Client: A histidine stands out on one helix of the site I want to bind, on an anti-sigma factor antagonist from Actinoplanes.

The target: MRITTRHDDDATRLVLAGDLDMATTAVLDDSVTAVLTTTRPRRLVIDAEGLAFCDSSGIHALMRARDRAQRQGTSFVVANPVGIARRTLEITGLLDVLTTATPPAES

My starting minibinder: DDEDEDEWFLIFLEEMKEKIERELRELEEEEEAKGEGDEDEEEEEEREEEIELLKRLLRSFDEHMRQFRRQMRRNQ

This is the structural model for those sequences.
Amino acid sequence: MRITTRHDDDATRLVLAGDLDMATTAVLDDSVTAVLTTTRPRRLVIDAEGLAFCDSSGIHALMRARDRAQRQGTSFVVANPVGIARRTLEITGLLDVLTTATPPAES
Amino acid sequence: DDEDEDEWFLIFLEEMKEKIERELRELEEEEEAKGEGDEDEEEEEEREEEIELLKRLLRSFDEHMRQFRRQMRRNQ
Repeated sequence: MRITTRHDDDATRLVLAGDLDMATTAVLDDSVTAVLTTTRPRRLVIDAEGLAFCDSSGIHALMRARDRAQRQGTSFVVANPVGIARRTLEITGLLDVLTTATPPAES
Repeated sequence: DDEDEDEWFLIFLEEMKEKIERELRELEEEEEAKGEGDEDEEEEEEREEEIELLKRLLRSFDEHMRQFRRQMRRNQ
């Protein structure tokens, strides 16, 4: 799993490449922690176009990231899920939840 | 508290696993019924691929739940 971080004025985009599973979720957790504690953007976008596989551990990591961003008032969305990863989110009922941007807090 | 949220997530994982098991069972029933021979080859391949995906996902969920329960005991 590799994550490329891209910063815009009010958004940070984490571009995922590879598998998100039990062996790699720490990479995502650490990147999200760094973004939420250091950059503090209005929006956090997880770009899943390069996400090849996502299992139950990967789902858990995405939900943790969403909850942490929401608690801080940062808008969260997963963008561009495709292929097997998209189907996994569909079957588990999480595709709509994760791909619908949460509203940012105004303060 | 955080412990209550952890228990809620285990229940949530179990719920997702049950959805996957139901989907897998439906696909396997369709495969058994295909003895009629009306189905085209593209649909058969698609179903077989989805069955394999669901089986891999089920194994992943079982391992995840086992790991999560083990971690909860260590934190006691």

Consultant: That is the target's His60, and both binder helices reach it. Every structure and outcome here is computed, with no assay behind it. Each variant is compared with the incumbent, the best design so far.

Client: The binder's His64 hydrogen-bonds to target Ser56 and His60, while its Gln67 grazes target Met22. How would you characterise H64L+Q67I?

Consultant: Neutral: predicted binding is about the same, so the starting design stays. Leu64 keeps only packing on target Ser56, but Ile67 settles against Met22. The added nonpolar contact may offset the lost hydrogen bonds.

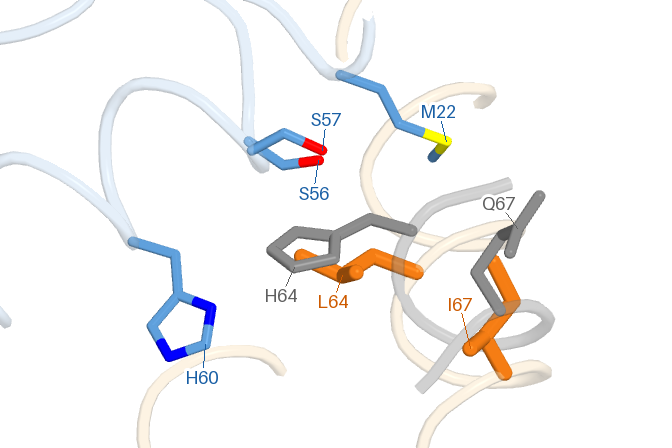
H64L+Q67I near target Met22, Ser56, Ser57 and His60, with old side chains gray, new ones orange and target residues blue. Each close-up shows one of several predicted models, with close polar atoms joined by dashes; a bond that most other predictions lack is treated as absent in the text.

Client: Binder Glu50 forms a salt bridge with target Arg87, and Phe61 rests on target Ser56 and Ile59. Does E50K+F61Q weaken or strengthen binding?

Consultant: Neither; it's steady in the model, and isn't kept. Lys50 has no lasting contact and Gln61 only brushes target Ser56. The contacts don't explain why these losses are tolerated.

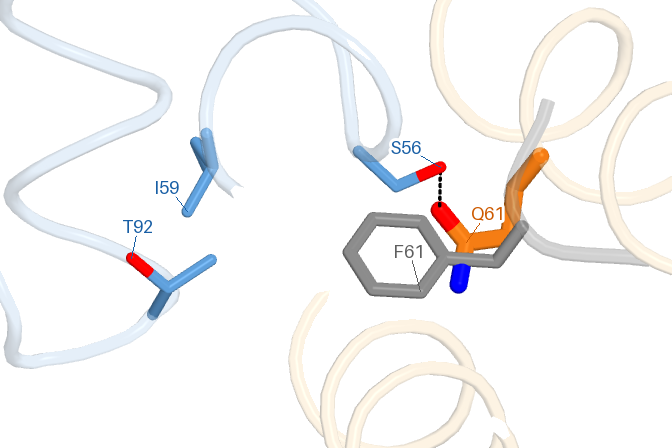
F61Q beside target Ser56, Ile59 and Thr92.

Client: Binder Met16 lies against target Ile59, Thr92 and Leu94, and Ser60 hydrogen-bonds to target Asp55 and Ser56. Any penalty from M16N+S60Q?

Consultant: None predicted, and no bonus either, so the incumbent stands. Asn16 retains only target Thr92, and Gln60 leans on Asp55 without the hydrogen bonds. Other contacts presumably suffice in this design.

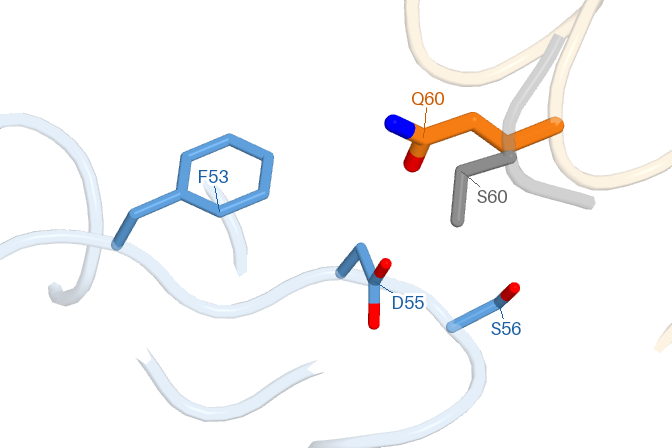
S60Q with target Phe53, Asp55 and Ser56.

Client: Binder Phe12 touches target Leu94, and Glu50 has its bridge to Arg87. Would binding be better or worse after F12W+E50D?

Consultant: Neither; it's expected to be similar, and isn't adopted. Asp50 preserves the bridge. The larger Trp12 reaches target Ile59 as binder Met16 lets go of it, perhaps an even trade.

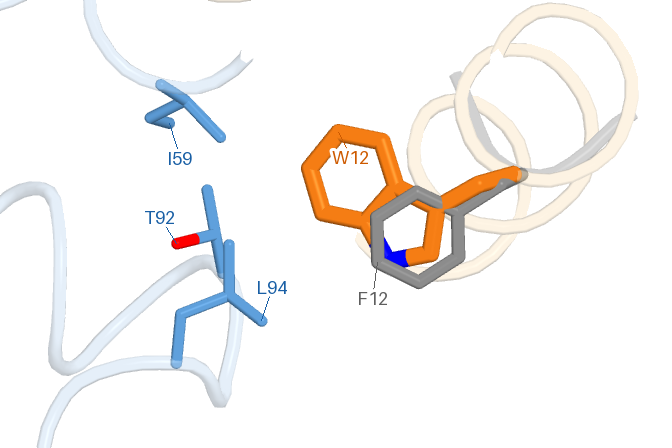
F12W among target Ile59, Thr92 and Leu94.

Client: Binder Glu5 only skims target Arg71. What is the effect of E5A?

Consultant: Modelled binding is essentially unaltered, as is the incumbent. Ala5 makes no stable contact, suggesting the glutamate contributed little.

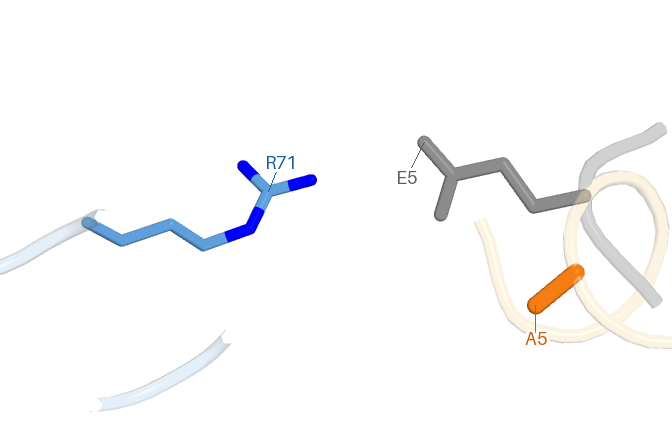
E5A near target Arg71.

Client: Binder Leu53 sits on target Ile84 and Arg87, and His64 bonds to target Ser56 and His60. Does L53A+H64K weaken or strengthen binding?

Consultant: Strengthens, by prediction, making this the incumbent. Ala53 keeps target Ile84, and Lys64 packs and hydrogen-bonds against target His60. Binder Arg56 also gains salt bridges to target Asp19 and Asp21. Those may help, but neither mutation can be credited alone.

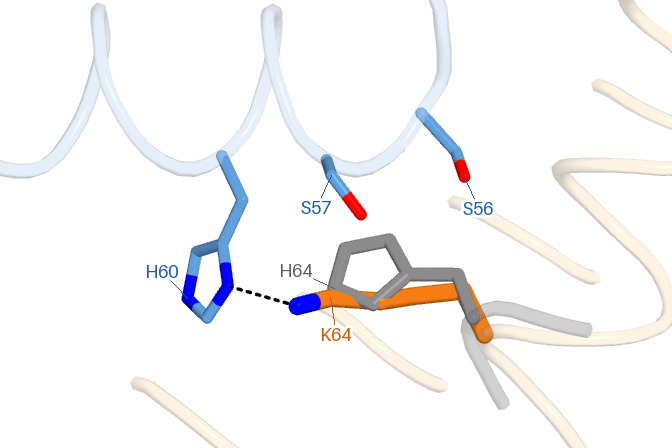
H64K beside target Ser56, Ser57 and His60.

Client: Binder Asp2 has no consistent partner, while Ser60 nestles against target Asp55 and hydrogen-bonds to Ser56. Any penalty from D2W+S60H?

Consultant: Yes, a large predicted penalty, and the variant is dropped. No reliable bound arrangement emerges. A ring may crowd the serine's spot, although glutamine was tolerated there earlier and Trp2 could contribute.

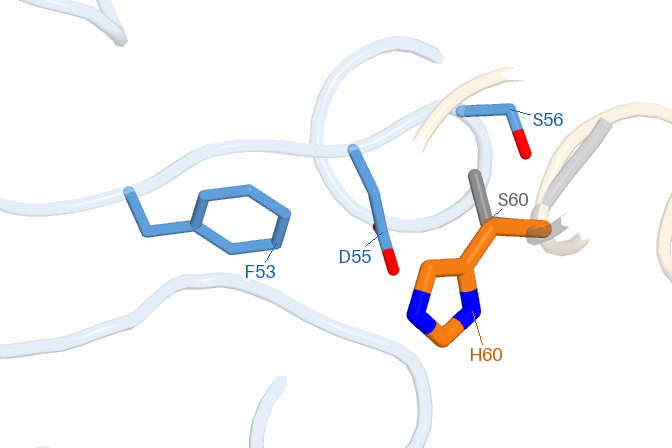
S60H against target Phe53, Asp55 and Ser56.

Client: Binder Glu23 pairs with target Arg87 and touches Ile91; Lys64 holds target His60. Better or worse after E23F+K64L?

Consultant: Worse, the model suggests, so we keep the incumbent. The binder's placement becomes uncertain. Both mutations replace polar contacts with nonpolar side chains, a plausible cost, though leucine at 64 did no evident harm in the starting design.

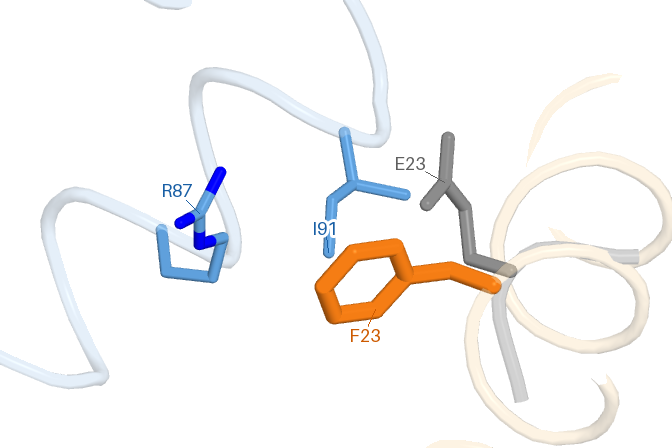
E23F next to target Arg87 and Ile91.

Client: Binder Phe12 now covers target Ile59 and Leu94, and Ser60 still bonds to target Ser56. How would you describe F12I+S60R?

Consultant: Very unfavourable: predicted binding suffers badly, and it is set aside. There is no trustworthy pose to inspect. Isoleucine may underfill the nonpolar patch, or arginine may be too bulky for the serine's place.

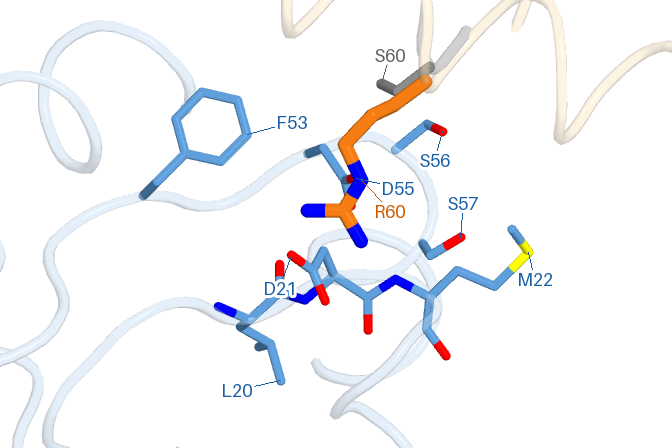
S60R laid onto the incumbent's pose, among target Leu20, Asp21, Met22, Phe53, Asp55, Ser56 and Ser57.

Client: Binder Leu57 packs against target Asp55 and Thr88, close to where Ser60 meets target Ser56. Does L57K+S60N weaken or strengthen binding?

Consultant: It weakens predicted binding greatly and isn't retained. The model cannot place the binder convincingly. Burying a lysine could be costly, and asparagine may not reproduce the serine's hydrogen bonds.

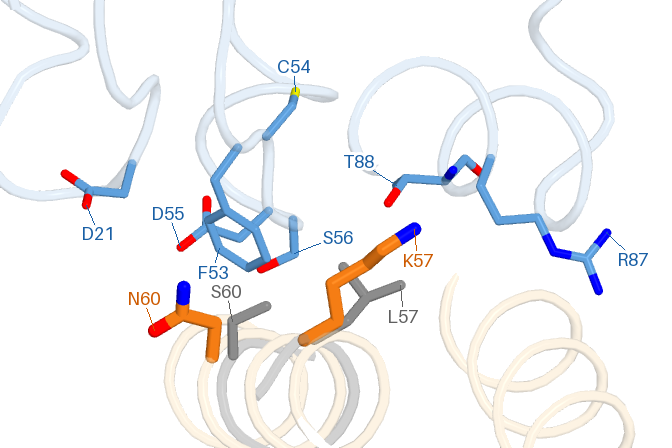
L57K+S60N laid onto the incumbent's pose, with target Asp21, Phe53, Cys54, Asp55, Ser56, Arg87 and Thr88.

Client: Any penalty from E50Q+S60H, which alters binder Glu50's bridge to target Arg87 and Ser60's contacts with target Asp55 and Ser56?

Consultant: Yes, a heavy computed penalty, again without a dependable pose, so the incumbent holds. Glu50 seemed dispensable earlier, which points toward position 60. This incumbent probably needs its small hydroxyl there, though no variant isolates it.

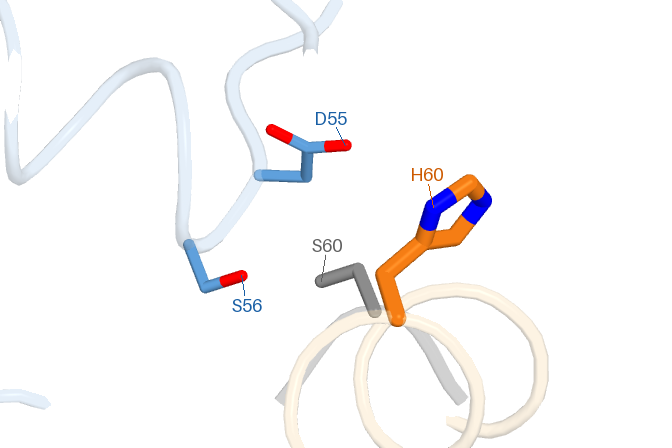
S60H laid onto the incumbent's pose, by target Asp55 and Ser56.

Client: Binder Asp1 makes no regular contact, and Glu5 now lies near the like-charged target Asp67. Better or worse after D1S+E5H?

Consultant: Better in the prediction, and both mutations carry forward. Ser1 stays free, while His5 lightly touches target Asp67 and Arg71. Relief of repulsion is plausible; alanine's earlier lack of effect came in a design without that close approach.

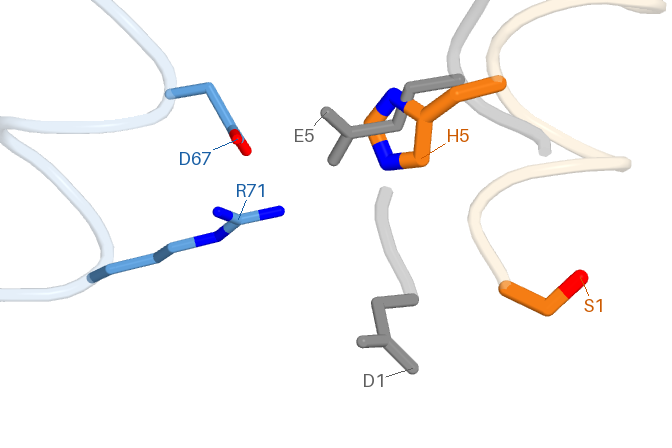
D1S+E5H with target Asp67 and Arg71.

Client: Binder Phe61 packs on target Ser56 and Ile59, and Lys64 on target Ser56 and His60. Characterise F61I+K64L.

Consultant: Unfavourable: modelled binding suffers, so it is discarded. Ile61 hardly reaches target Ser56, Leu64 loses target His60, and binder Phe12 slips off Ile59. Both positions tolerated changes separately before, so thinning them together may be the problem.

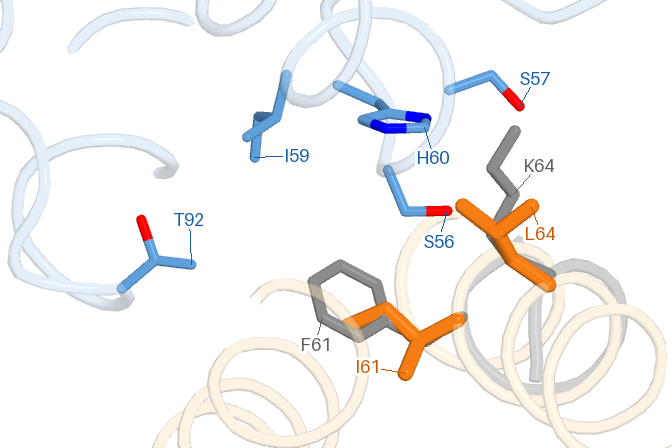
F61I+K64L near target Ser56, Ser57, Ile59, His60 and Thr92.

Client: Binder Arg56 bridges to target Asp19 and Asp21 and lies on target Phe53. Does R56H weaken or strengthen binding?

Consultant: Weakens, as computed, so arginine stays. His56 keeps target Phe53 but loses the salt bridges, despite new binder packing around target Ile91 and Thr92. The shorter, mostly neutral histidine likely suits this acidic patch less.

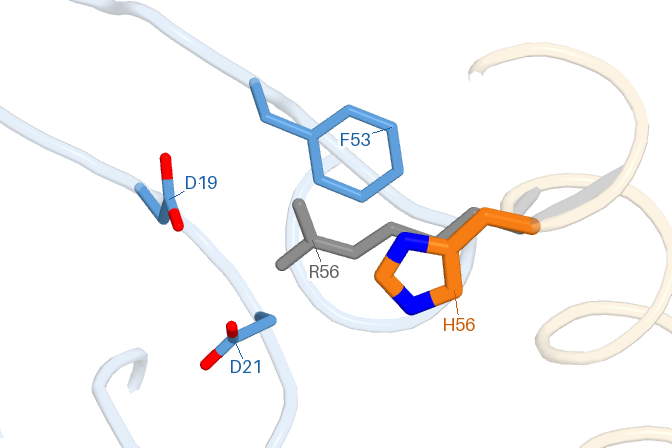
R56H beside target Asp19, Asp21 and Phe53.

Client: Binder Leu57 contacts target Asp55 and Thr88, and Glu63 just grazes target Met22. Any penalty from L57Q+E63R?

Consultant: Yes, a predicted penalty; neither is kept. Gln57 hydrogen-bonds to target Thr88 and the backbone of Cys54, but Arg63 finds no partner and binder Arg56 loses its salt bridges. The new bonds may not repay burying a polar group.

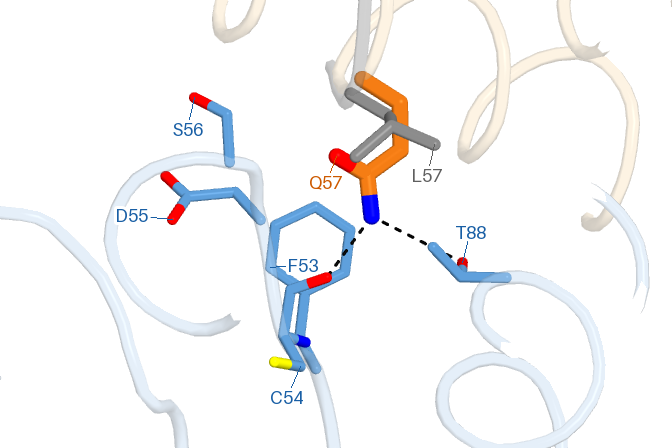
L57Q among target Phe53, Cys54, Asp55, Ser56 and Thr88.

Client: Binder Met16 now touches only target Thr92. Better or worse after M16T?

Consultant: Better, according to the model, and it joins the incumbent. Thr16 touches the same residue, so the contacts offer no explanation. A shorter side chain may simply have less flexibility to lose.

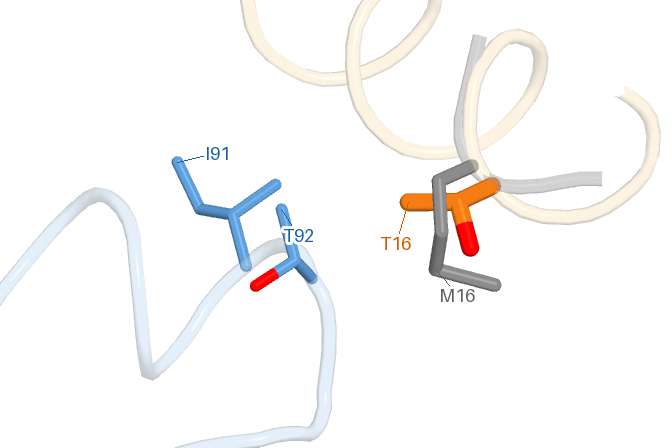
M16T next to target Ile91 and Thr92.

Client: Binder Phe12 meets target Ile59 and Leu94, Ile20 brushes Ile91 and Thr92, and Ala53 touches target Phe53 and Ile84. What is the effect of F12W+I20L+A53L?

Consultant: Favourable: predicted binding improves, and all are adopted. Trp12 adds target Thr92, Leu20 packs on Ile91, and the restored Leu53 meets Arg87 and Ile91. Binder Asp2 gains a bridge to target Arg71, while Arg56 loses target Asp19. Fuller nonpolar packing probably helps, but credit can't be divided, and tryptophan brought no gain alongside E50D.

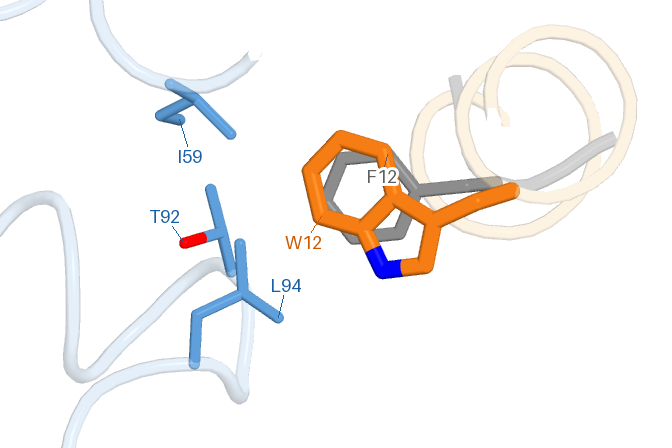
F12W against target Ile59, Thr92 and Leu94.

Client: Binder Lys19 hydrogen-bonds to the backbone of target Ile91, and Phe68 rests on target His60. Does K19R+F68L weaken or strengthen binding?

Consultant: Strengthens, in the model, giving a new incumbent. Arg19 bonds to the backbone of both target Ile91 and Thr92, while Leu68 scarcely touches His60 and binder Leu20 leaves Ile91. Arginine's broad tip may suit the carbonyls at this helix end, though its effect isn't isolated.

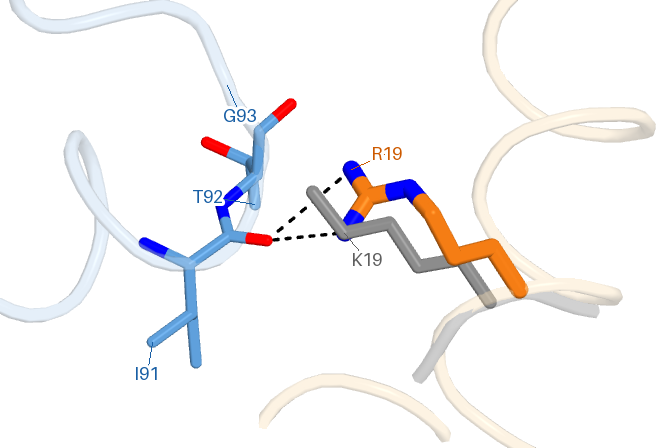
K19R by target Ile91, Thr92 and Gly93.

Client: Which design comes out best overall?

Consultant: That last variant, with a confidently modelled interface and far better predicted binding than the start. It carries D1S+E5H+F12W+M16T+K19R+I20L+H64K+F68L.

Its sequence: SDEDHDEWFLIWLEETKERLERELRELEEEEEAKGEGDEDEEEEEEREEEIELLKRLLRSFDEKMRQLRRQMRRNQ

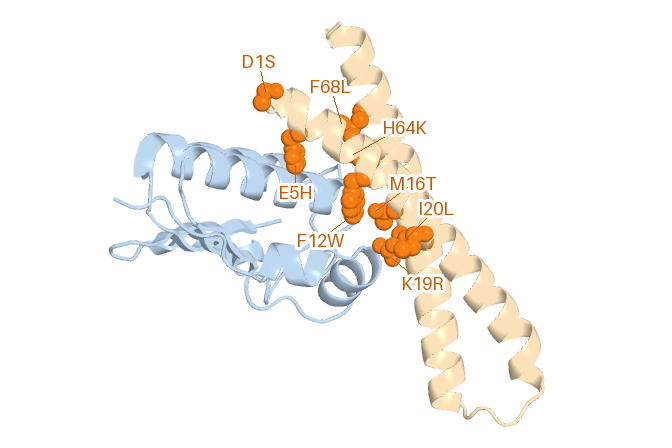
The final complex, with the target pale blue, the binder pale orange and side chains that differ from the start as orange spheres.

Client: So what does this target want from a binder?

Consultant: The predictions favour nonpolar cover over target Ile59, Thr88, Ile91, Thr92 and Leu94, supplied by binder Phe9, Trp12, Leu53, Leu54, Leu57 and Phe61, with compact threonine at 16. They favour a small hydroxyl at binder position 60 against target Asp55 and Ser56, and lysine at 64 against target His60.

Around that core, they favour binder Arg19 at the target's backbone carbonyls, and Arg56 on target Phe53, although its salt bridges are absent from the final model. Binder Glu50 pairs with target Arg87 but was replaceable early on.

They disfavour histidine at binder position 56 and, more tentatively because the mutations came in pairs, glutamate at 5 near target Asp67, polar residues at 57, larger ones at 60, and leucine replacing Lys64.